Researcher: How does a nanobody grip a surface where greasy side chains lie among both positive and negative charges? That is the problem at this site on holo-[acyl-carrier-protein] synthase from Deferribacter.

The target sequence is: MLGCDIIEISRIKKAYLKYGEKFLDKILSNTEKKIFMEKEGSKYFYLAGRFAAKEAVVKCEDKKILSYTNIEILNSKTGKPFVKIKGVVRDDLKISISHSKDYAIAVCAKL

The starting nanobody is: QVQLQESGGGLVQPGGSLRLSCAASGTDFSDFGAGWYRQAPGKERELVASIDHNGEIEYAESVEGRFTISRDNVKNTLYLQMNSLKPEDTAMYYCRDEFFDSWGQGTQVTVSS

Predicted complex (target, then binder):
């Protein structure tokens, strides 16, 4: 099972500026919001990556689920992203996130 | 505040057509996904058609080929063109903003001879 998504970083920035905290509350868990708030020059890259990653997870889980806040995309000690759903680590879900100047892309594979 | 207002429902004969409209404020349909759902009496609300944030469209199997979802980003309005209507399409039809999870009041579609 595969899911992927791509989003323009500028669209995420515009949505954040337009909708404010309400936008963050719909996308990010509390843990992820703390990480977002600590960023300076890369916060929109982070936010766009998480949006794309959570969309990829939802597609990979056959759209059965989920509010985005129930999906956490966190980084291991080595910097690799991993997925928690409703607080449970999902080792069966592999995720990769990449950015260009203008885009974030994410892929989720269920192995 | 997200507000969604459906219109265009009514009584129609089998084989007929209707076009539903949903005007939005407090959100832009071009920003995020949106969709049409329906609920018949005594049944759960079910997806009819959706457009995601990238413009990708999904239809319920029961309506594919008969219904067409579209949006007008200038008017900020979501549409559902319903052709070849069947009695089984009788339901209250709701517009939904997928991101904010906001719903309209609904518009009744009744297909009966």
């Amino acid at each position: 099972m595969l899911g992927c998504d791509i989003i323009e970083i500028s669209r995420i920035k515009k949505a954040y500026l337009k909708y404010g905290e309400k936008f963050l509350d719909k996308i990010l868990s509390n843990t992820e919001k703390k990480i977002f708030m600590e960023k300076e020059g890369s916060k929109y890259f982070y936010l766009a990556g998480r949006f794309a990653a959570k969309e990829a997870v939802v597609k990979c889980e056959d759209k059965k689920i989920l509010s985005y806040t129930n999906i956490e995309i966190l980084n291991s000690k080595t910097g690799k992203p991993f997925v928690k759903i409703k607080g449970v680590v999902r080792d069966d879900l592999k995720i990769s996130i990449s950015h260009s100047k203008d885009y974030a892309i994410a892929v989720c594979a269920k192995l | 505040q997200v507000q969604l207002q459906e219109s265009g429902g009514g009584l129609v004969q089998p084989g007929g057509s209707l076009r539903l409209s949903c005007a939005a404020s407090g959100t832009d349909f071009s920003d995020f996904g949106a969709g049409w759902y329906r609920q018949a009496p005594g049944k759960e609300r079910e997806l009819v058609a959706s457009i995601d944030h990238n413009g990708e469209i999904e239809y319920a199997e029961s309506v594919e080929g008969r219904f067409t979802i579209s949006r007008d980003n200038v008017k900020n309005t979501l549409y559902l063109q319903m052709n070849s209507l069947k009695p089984e399409d009788t339901a209250m039809y709701y517009c939904r903003d997928e991101f904010f999870d906001s719903w309209g009041q609904g518009t009744q579609v009744t297909v009966s001879s």

Modeller: Every structure and binding effect here is a model prediction, and none is an experimental finding. Numbering runs sequentially along each chain, without an antibody scheme. At the start, the binder's CDR1 loop pairs Asp28 and Asp31 with target Lys18 and rests Phe32 against target Ala15 and Phe23. In CDR2, His53 and Asn54 hydrogen-bond to target Asp5. In CDR3, Phe99 and Phe100 cover a helical patch around target Tyr19, Phe23 and Lys26. Each mutant is built on, and compared with, the best design so far, the current lead.

Researcher: What happens with Asp52 to Tyr, in CDR2?

Modeller: That edit is expected to hurt. Asp52 only grazes target Lys59, and the mutant cannot be placed reliably, so its contacts are unknown. A large ring may not fit here.

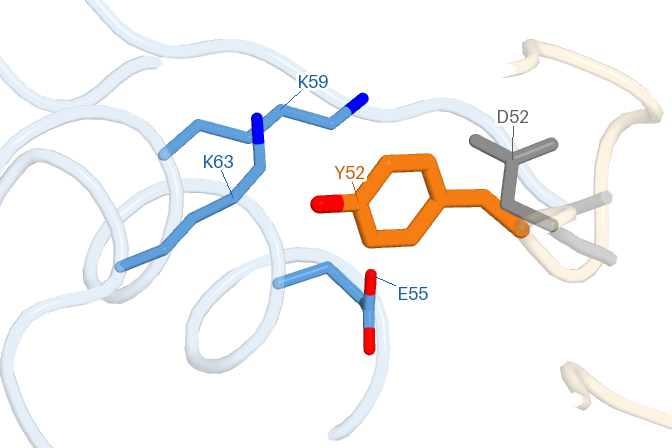
Asp52 to Tyr near target Glu55, Lys59 and Lys63, with the old side chain gray, the new one orange and target residues blue. Each close-up shows one of several predicted models, with close polar atoms joined by dashes; only those that persist from model to model count as bonds in the text.

Researcher: And Phe100 to Ser, in CDR3?

Modeller: It is predicted to be harmful. The phenyl ring lies against target Tyr19, Lys22 and Lys26, and lysine's long carbon stem makes a good nonpolar partner. The mutant's placement is uncertain, but serine is probably too small and polar to cover that surface.

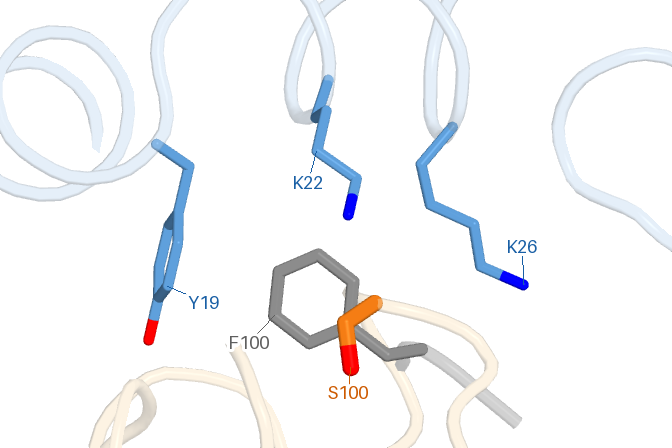
Phe100 to Ser, with target Tyr19, Lys22 and Lys26.

Researcher: What about its neighbor, Phe99 to Leu?

Modeller: This one is expected to help, and it becomes the current lead. Phenylalanine touches target Phe23, Lys26, Ile27 and Tyr68, while leucine sits against Tyr19, Phe23 and Ile27. Binder Phe32 also gains target Ile12, though binder Asn54 loses its bond to Asp5. A smaller hydrophobic side chain may let the loops settle more comfortably.

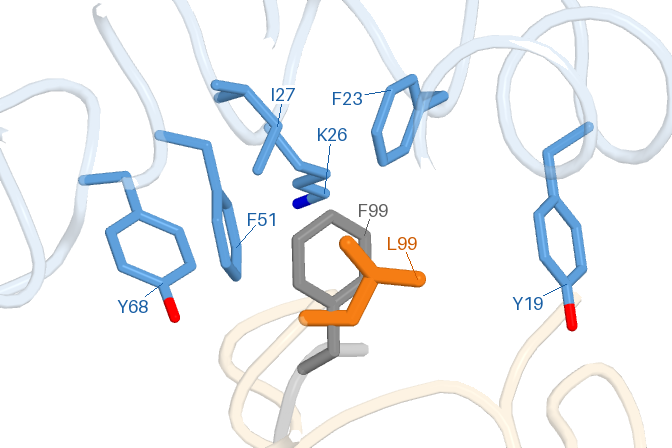
Phe99 to Leu, with target residues including Tyr19, Phe23, Ile27 and Tyr68.

Researcher: How does Thr27 to Arg fare in CDR1?

Modeller: The mutant is expected to hurt binding. Either side chain just brushes target Tyr19, but binder Asp28 and Asp31 lose their salt bridges to target Lys18, and Asp28 its backbone bond to Tyr19. New contacts from binder Tyr37 and Arg96 to target Leu66 apparently do not compensate. The added positive charge may disturb this acidic loop.

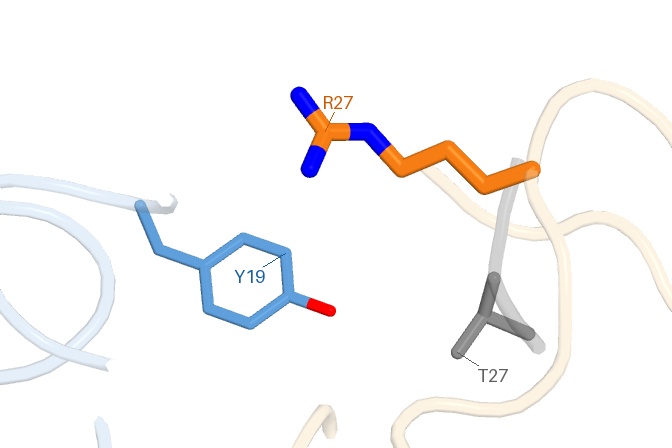
Thr27 to Arg near target Tyr19, with the old binder laid onto the new pose.

Researcher: In the same loop, what does Phe32 to Leu do?

Modeller: It is predicted to be very harmful. Phe32 nestles among target Ile12, Ala15, Phe23 and Phe51. With leucine there is no trustworthy arrangement of the complex, so the contacts cannot say why.

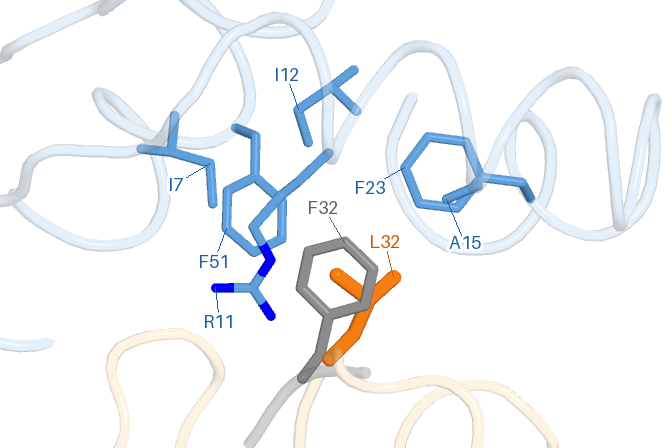
Phe32 to Leu, with target residues including Ile12, Ala15, Phe23 and Phe51.

Researcher: What of Ile57 to Leu, in CDR2?

Modeller: The swap is predicted to be harmless, with no real gain, so it is not kept. Neither isomer holds a contact with the target. Binder Glu98 comes close to the like-charged target Glu55, at no evident cost.

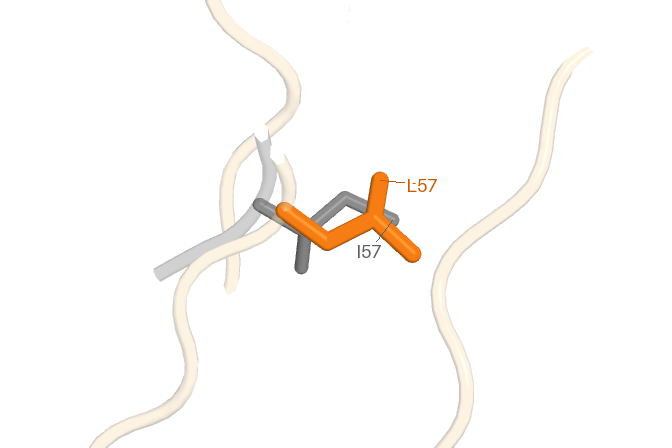
Ile57 to Leu, with no target residue close enough to be drawn.

Researcher: And reversing a charge, Glu58 to Arg?

Modeller: That is predicted to be helpful, and Arg58 joins Leu99 in the current lead. Glu58 paired with target Lys63 in the starting design, but has no stable partner by this stage. Arginine merely skims target Lys59. Elsewhere, binder Asn54 gains a hydrogen bond to target Arg11, while binder Asp28 loses its backbone bond to Tyr19. Any benefit seems indirect.

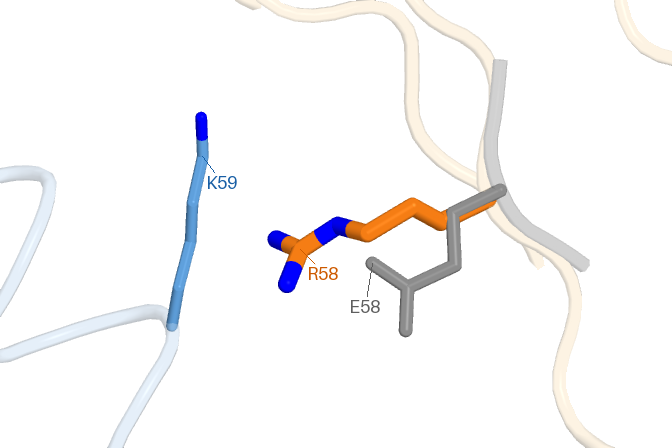
Glu58 to Arg, with target Lys59.

Researcher: What does Asn54 to Ile do?

Modeller: It is expected to hurt. The asparagine amide hydrogen-bonds to target Arg11 and the backbone of target Ile6. Isoleucine's side chain can do neither and makes only glancing contact with Ile6. Binder His53 gains a bond to Arg11, but the lost polar links probably matter more.

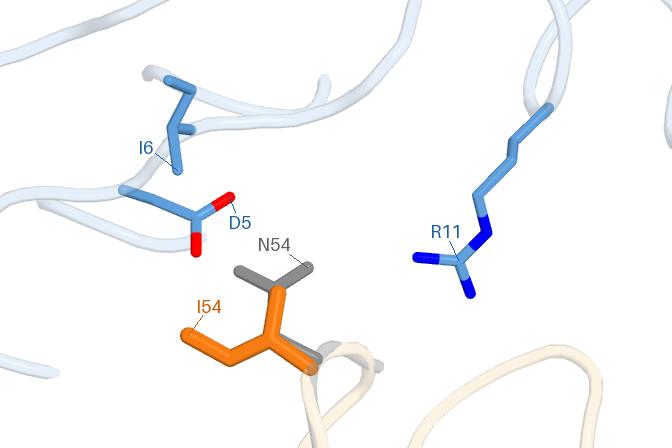
Asn54 to Ile, with target Asp5, Ile6 and Arg11.

Researcher: Back in CDR3, how about Leu99 to Tyr?

Modeller: Tyrosine is predicted to be harmful there. It gives up leucine's contact with target Tyr19, keeps Phe23 and Ile27, adds Lys26 and Tyr68, and hydrogen-bonds to the backbone of Lys22 and Phe23. Binder Phe100 also gains a backbone bond to Lys26. So a richer set of contacts need not mean a better design. Since leucine outdoes phenylalanine too, aromatic bulk may suit this spot less well.

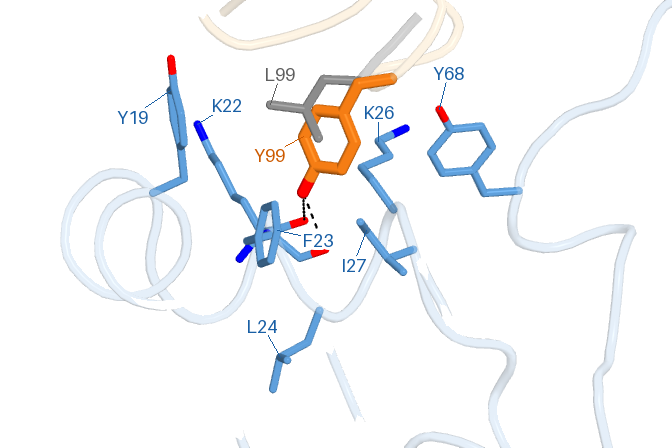
Leu99 to Tyr, with target residues including Tyr19, Lys22, Phe23, Lys26, Ile27 and Tyr68.

Researcher: And Phe32 to Gly?

Modeller: This edit is expected to help, so the current lead now carries Gly32, Arg58 and Leu99. The contacts do not explain it. The ring's contacts with target Ile12, Ala15, Phe23 and Phe51 vanish, binder Asp31 loses its backbone bond to Arg11, and binder Leu99 slips off Tyr19 and Ile27. Given how poorly leucine fares here, smaller is not simply better. Glycine may allow a backbone shape that neither larger residue can adopt.

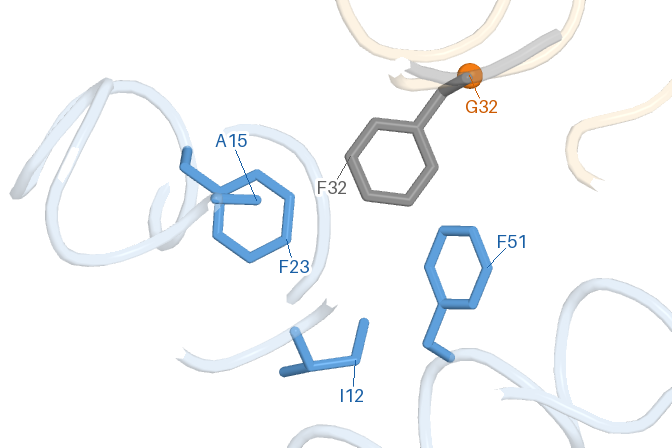
Phe32 to Gly, with target Ile12, Ala15, Phe23 and Phe51.

Researcher: What is the effect of His53 to Tyr, in CDR2?

Modeller: It is expected to hurt badly. Histidine hydrogen-bonds to target Asp5 and Arg11 while fitting against Asp5, Ile7, Phe51 and Glu55. Tyrosine lies against Ile7, Arg11 and Phe51 and keeps the backbone bond to Arg11, but loses the side-chain bonds. Binder Ser30 gains a backbone bond to Arg11. Histidine's compact ring, able to both donate and accept, seems better matched to these mixed charges.

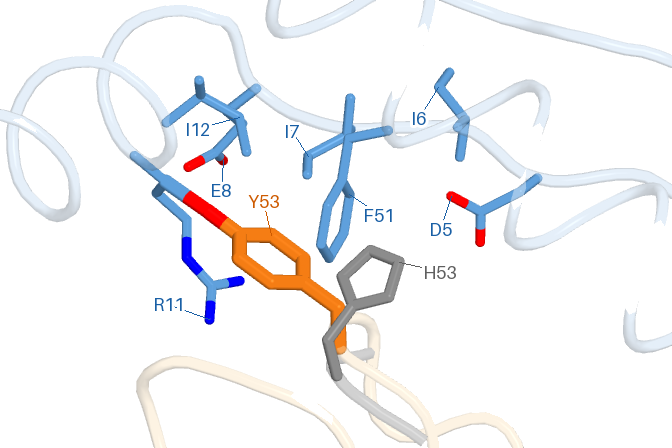
His53 to Tyr, with target residues including Asp5, Ile7, Arg11 and Phe51.

Researcher: What about Ser30 to Lys, in CDR1?

Modeller: The prediction is that it is harmless but no improvement, and Ser30 stays. Serine scarcely reaches target Arg11. Lysine makes a backbone hydrogen bond to it, but brings a positive charge near target Lys18. The two effects may cancel.

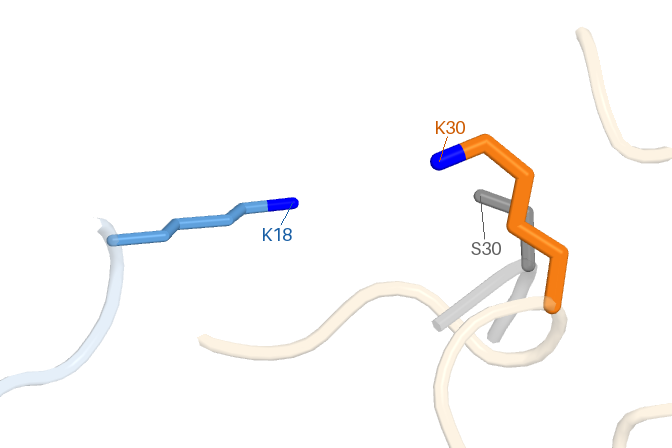
Ser30 to Lys, with target Lys18.

Researcher: How does Ile57 to Leu behave now that Arg58 and Gly32 are present?

Modeller: Again it is expected to make little difference, and it is left out. Neither side chain engages the target, which probably explains the tolerance.

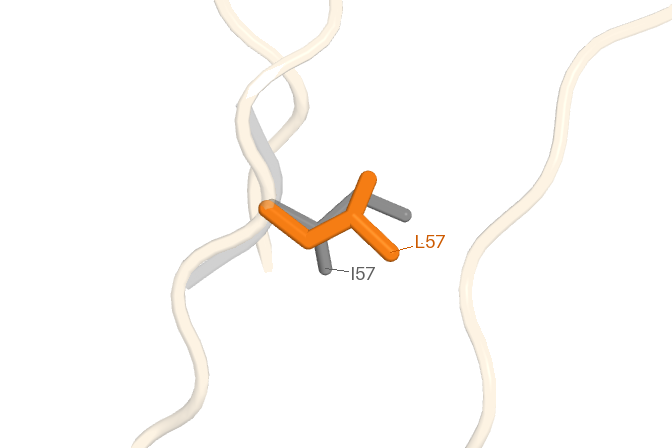
Ile57 to Leu, again with no target residue near enough to show.

Researcher: And His53 to Met?

Modeller: Methionine is predicted to be harmful. It fits against target Ile7, Arg11 and Phe51 and keeps the backbone bond to Arg11, but lacks histidine's side-chain bonds to Asp5 and Arg11. Binder Ser30 bonds to Arg11 and Leu99 regains Ile27, yet nonpolar contact seems an inadequate substitute.

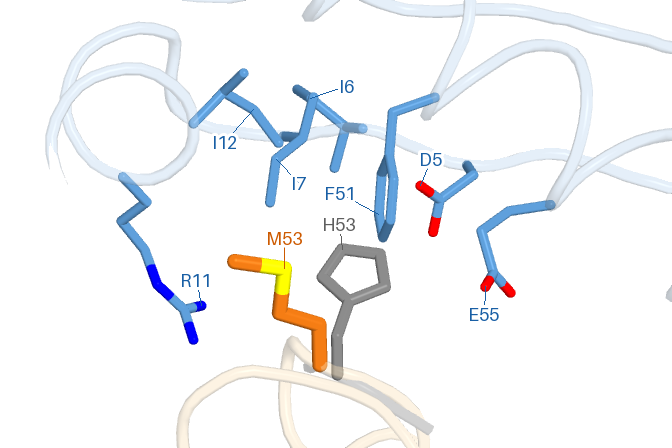
His53 to Met, with target residues including Asp5, Ile7, Arg11, Phe51 and Glu55.

Researcher: What does Phe100 to His give?

Modeller: It is expected to hurt a great deal. Histidine still meets target Tyr19 and Lys26 but no longer Lys22, and binder Asp31 stops resting against Tyr19. Taken with the serine mutant, this suggests that the patch needs a broad nonpolar face.

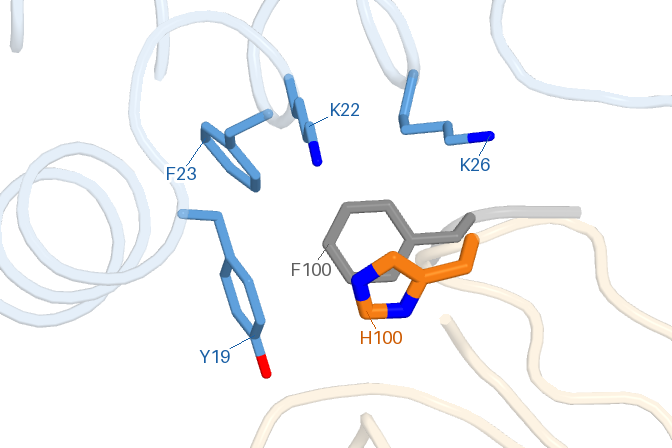
Phe100 to His, with target Tyr19, Lys22, Phe23 and Lys26.

Researcher: And beside it, Asp101 to Leu?

Modeller: That mutant is predicted to be strongly harmful. Aspartate touches target Ser67, and leucine adds Tyr68. Backbone bonds appear from binder Ser30 and Asp31 to Arg11, and from binder Glu98 to Tyr68, while Glu98 moves away from target Glu55. However, binder Arg45 leaves target Ile65 and Asn54 loses Arg11. Such scattered changes suggest that the nanobody shifts, perhaps because Asp101 helps shape CDR3.

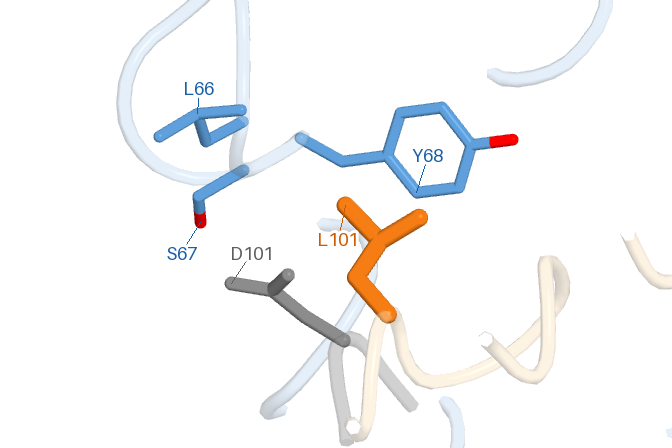
Asp101 to Leu, with target Leu66, Ser67 and Tyr68.

Researcher: How does Asn54 to Leu compare with the current lead?

Modeller: It is expected to hurt. The bonds to target Arg11 and the Ile6 backbone give way to faint contact with Asp5, Ile6 and Arg11, and binder Glu56 loses its salt bridge to target Lys59. As with isoleucine, hydrocarbon apparently cannot stand in for the amide.

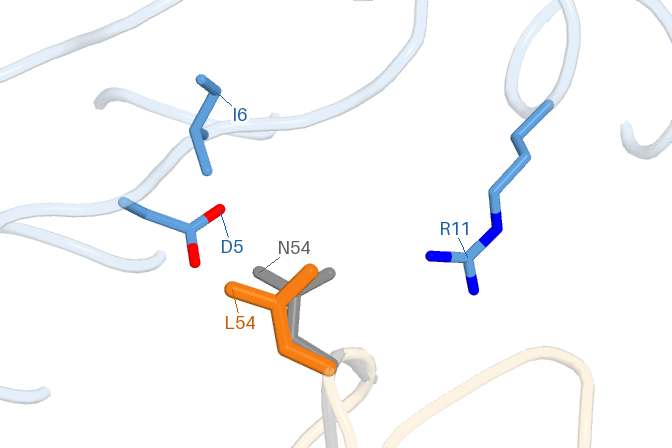
Asn54 to Leu, with target Asp5, Ile6 and Arg11.

Researcher: What happens with His53 to Lys?

Modeller: A harmful effect is predicted. Lysine forms a salt bridge with target Asp5, lies along Ile7, Arg11 and Phe51, and keeps the backbone bond to Arg11, which binder Ser30 now bonds to as well. Like tyrosine and methionine, though, it lacks histidine's side-chain bond to Arg11 and its fit against Glu55. Satisfying Asp5 alone seems insufficient.

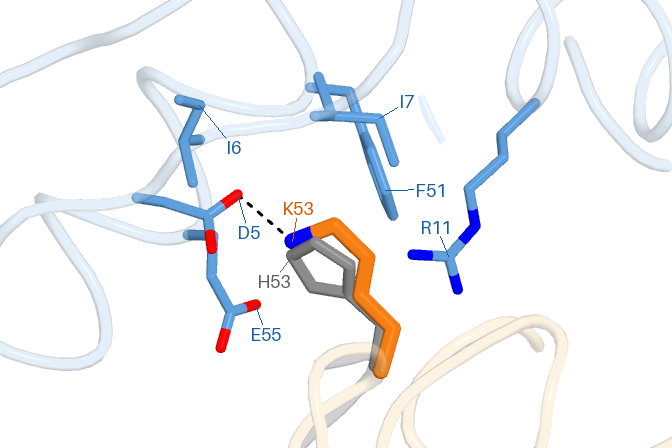
His53 to Lys, with target residues including Asp5, Ile7, Arg11, Phe51 and Glu55.

Researcher: And Asp52 to Trp?

Modeller: It is expected to hurt severely. In the current lead, Asp52 forms a salt bridge with target Lys59, though it sits near the acidic Asp5 and Glu55. Tryptophan removes that repulsion and lies against target Glu55, Val58 and Lys59, and binder Glu98 also moves away from Glu55. But the salt bridge goes, as do binder Asn54's bonds to Ile6 and Arg11. As with tyrosine, bulk may crowd CDR2 out of position.

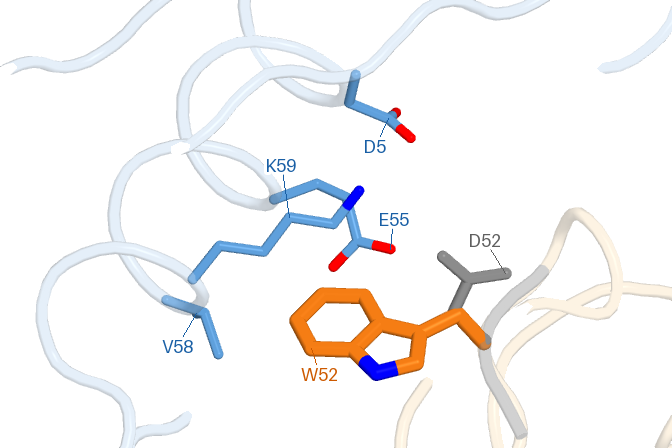
Asp52 to Trp, with target Asp5, Glu55, Val58 and Lys59.

Researcher: Which design comes out best overall?

Modeller: The one combining Phe99 to Leu, Glu58 to Arg and Phe32 to Gly. It is predicted to bind far better than the start, with a confidently modelled interface.

Its sequence is: QVQLQESGGGLVQPGGSLRLSCAASGTDFSDGGAGWYRQAPGKERELVASIDHNGEIRYAESVEGRFTISRDNVKNTLYLQMNSLKPEDTAMYYCRDELFDSWGQGTQVTVSS

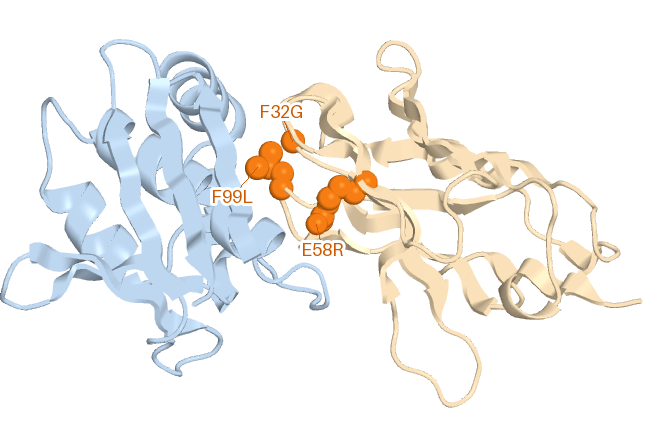
The whole final complex, with the target pale blue, the binder pale orange and side chains that differ from the start as orange spheres.

Researcher: So what does this target want from a binder?

Modeller: The predictions favor compact polar side chains in CDR2: His53 linking target Asp5 and Arg11, Asn54 bonding to Arg11 and the Ile6 backbone, and Asp52, along with Glu56, pairing with Lys59. On the helical patch, they favor the binder's broad, nonpolar Phe100 over target Tyr19, Lys22 and Lys26, beside a smaller aliphatic Leu99 against Phe23.

Binder Asp28 and Asp31 supply negative charge for target Lys18, Asp101 is best retained by target Ser67, and framework Tyr37, Arg45 and Trp103 surround target Ile65. Gly32 and Arg58 are favored for reasons the contacts leave unclear, while binder positions 30 and 57 tolerate the swaps tried.

The predictions argue against large rings at binder position 52, replacing His53, hydrocarbon at 54, polar residues at 100, arginine at 27, and leucine at 32 or 101. Extra contacts are not favored when they cost the polar links around target Arg11.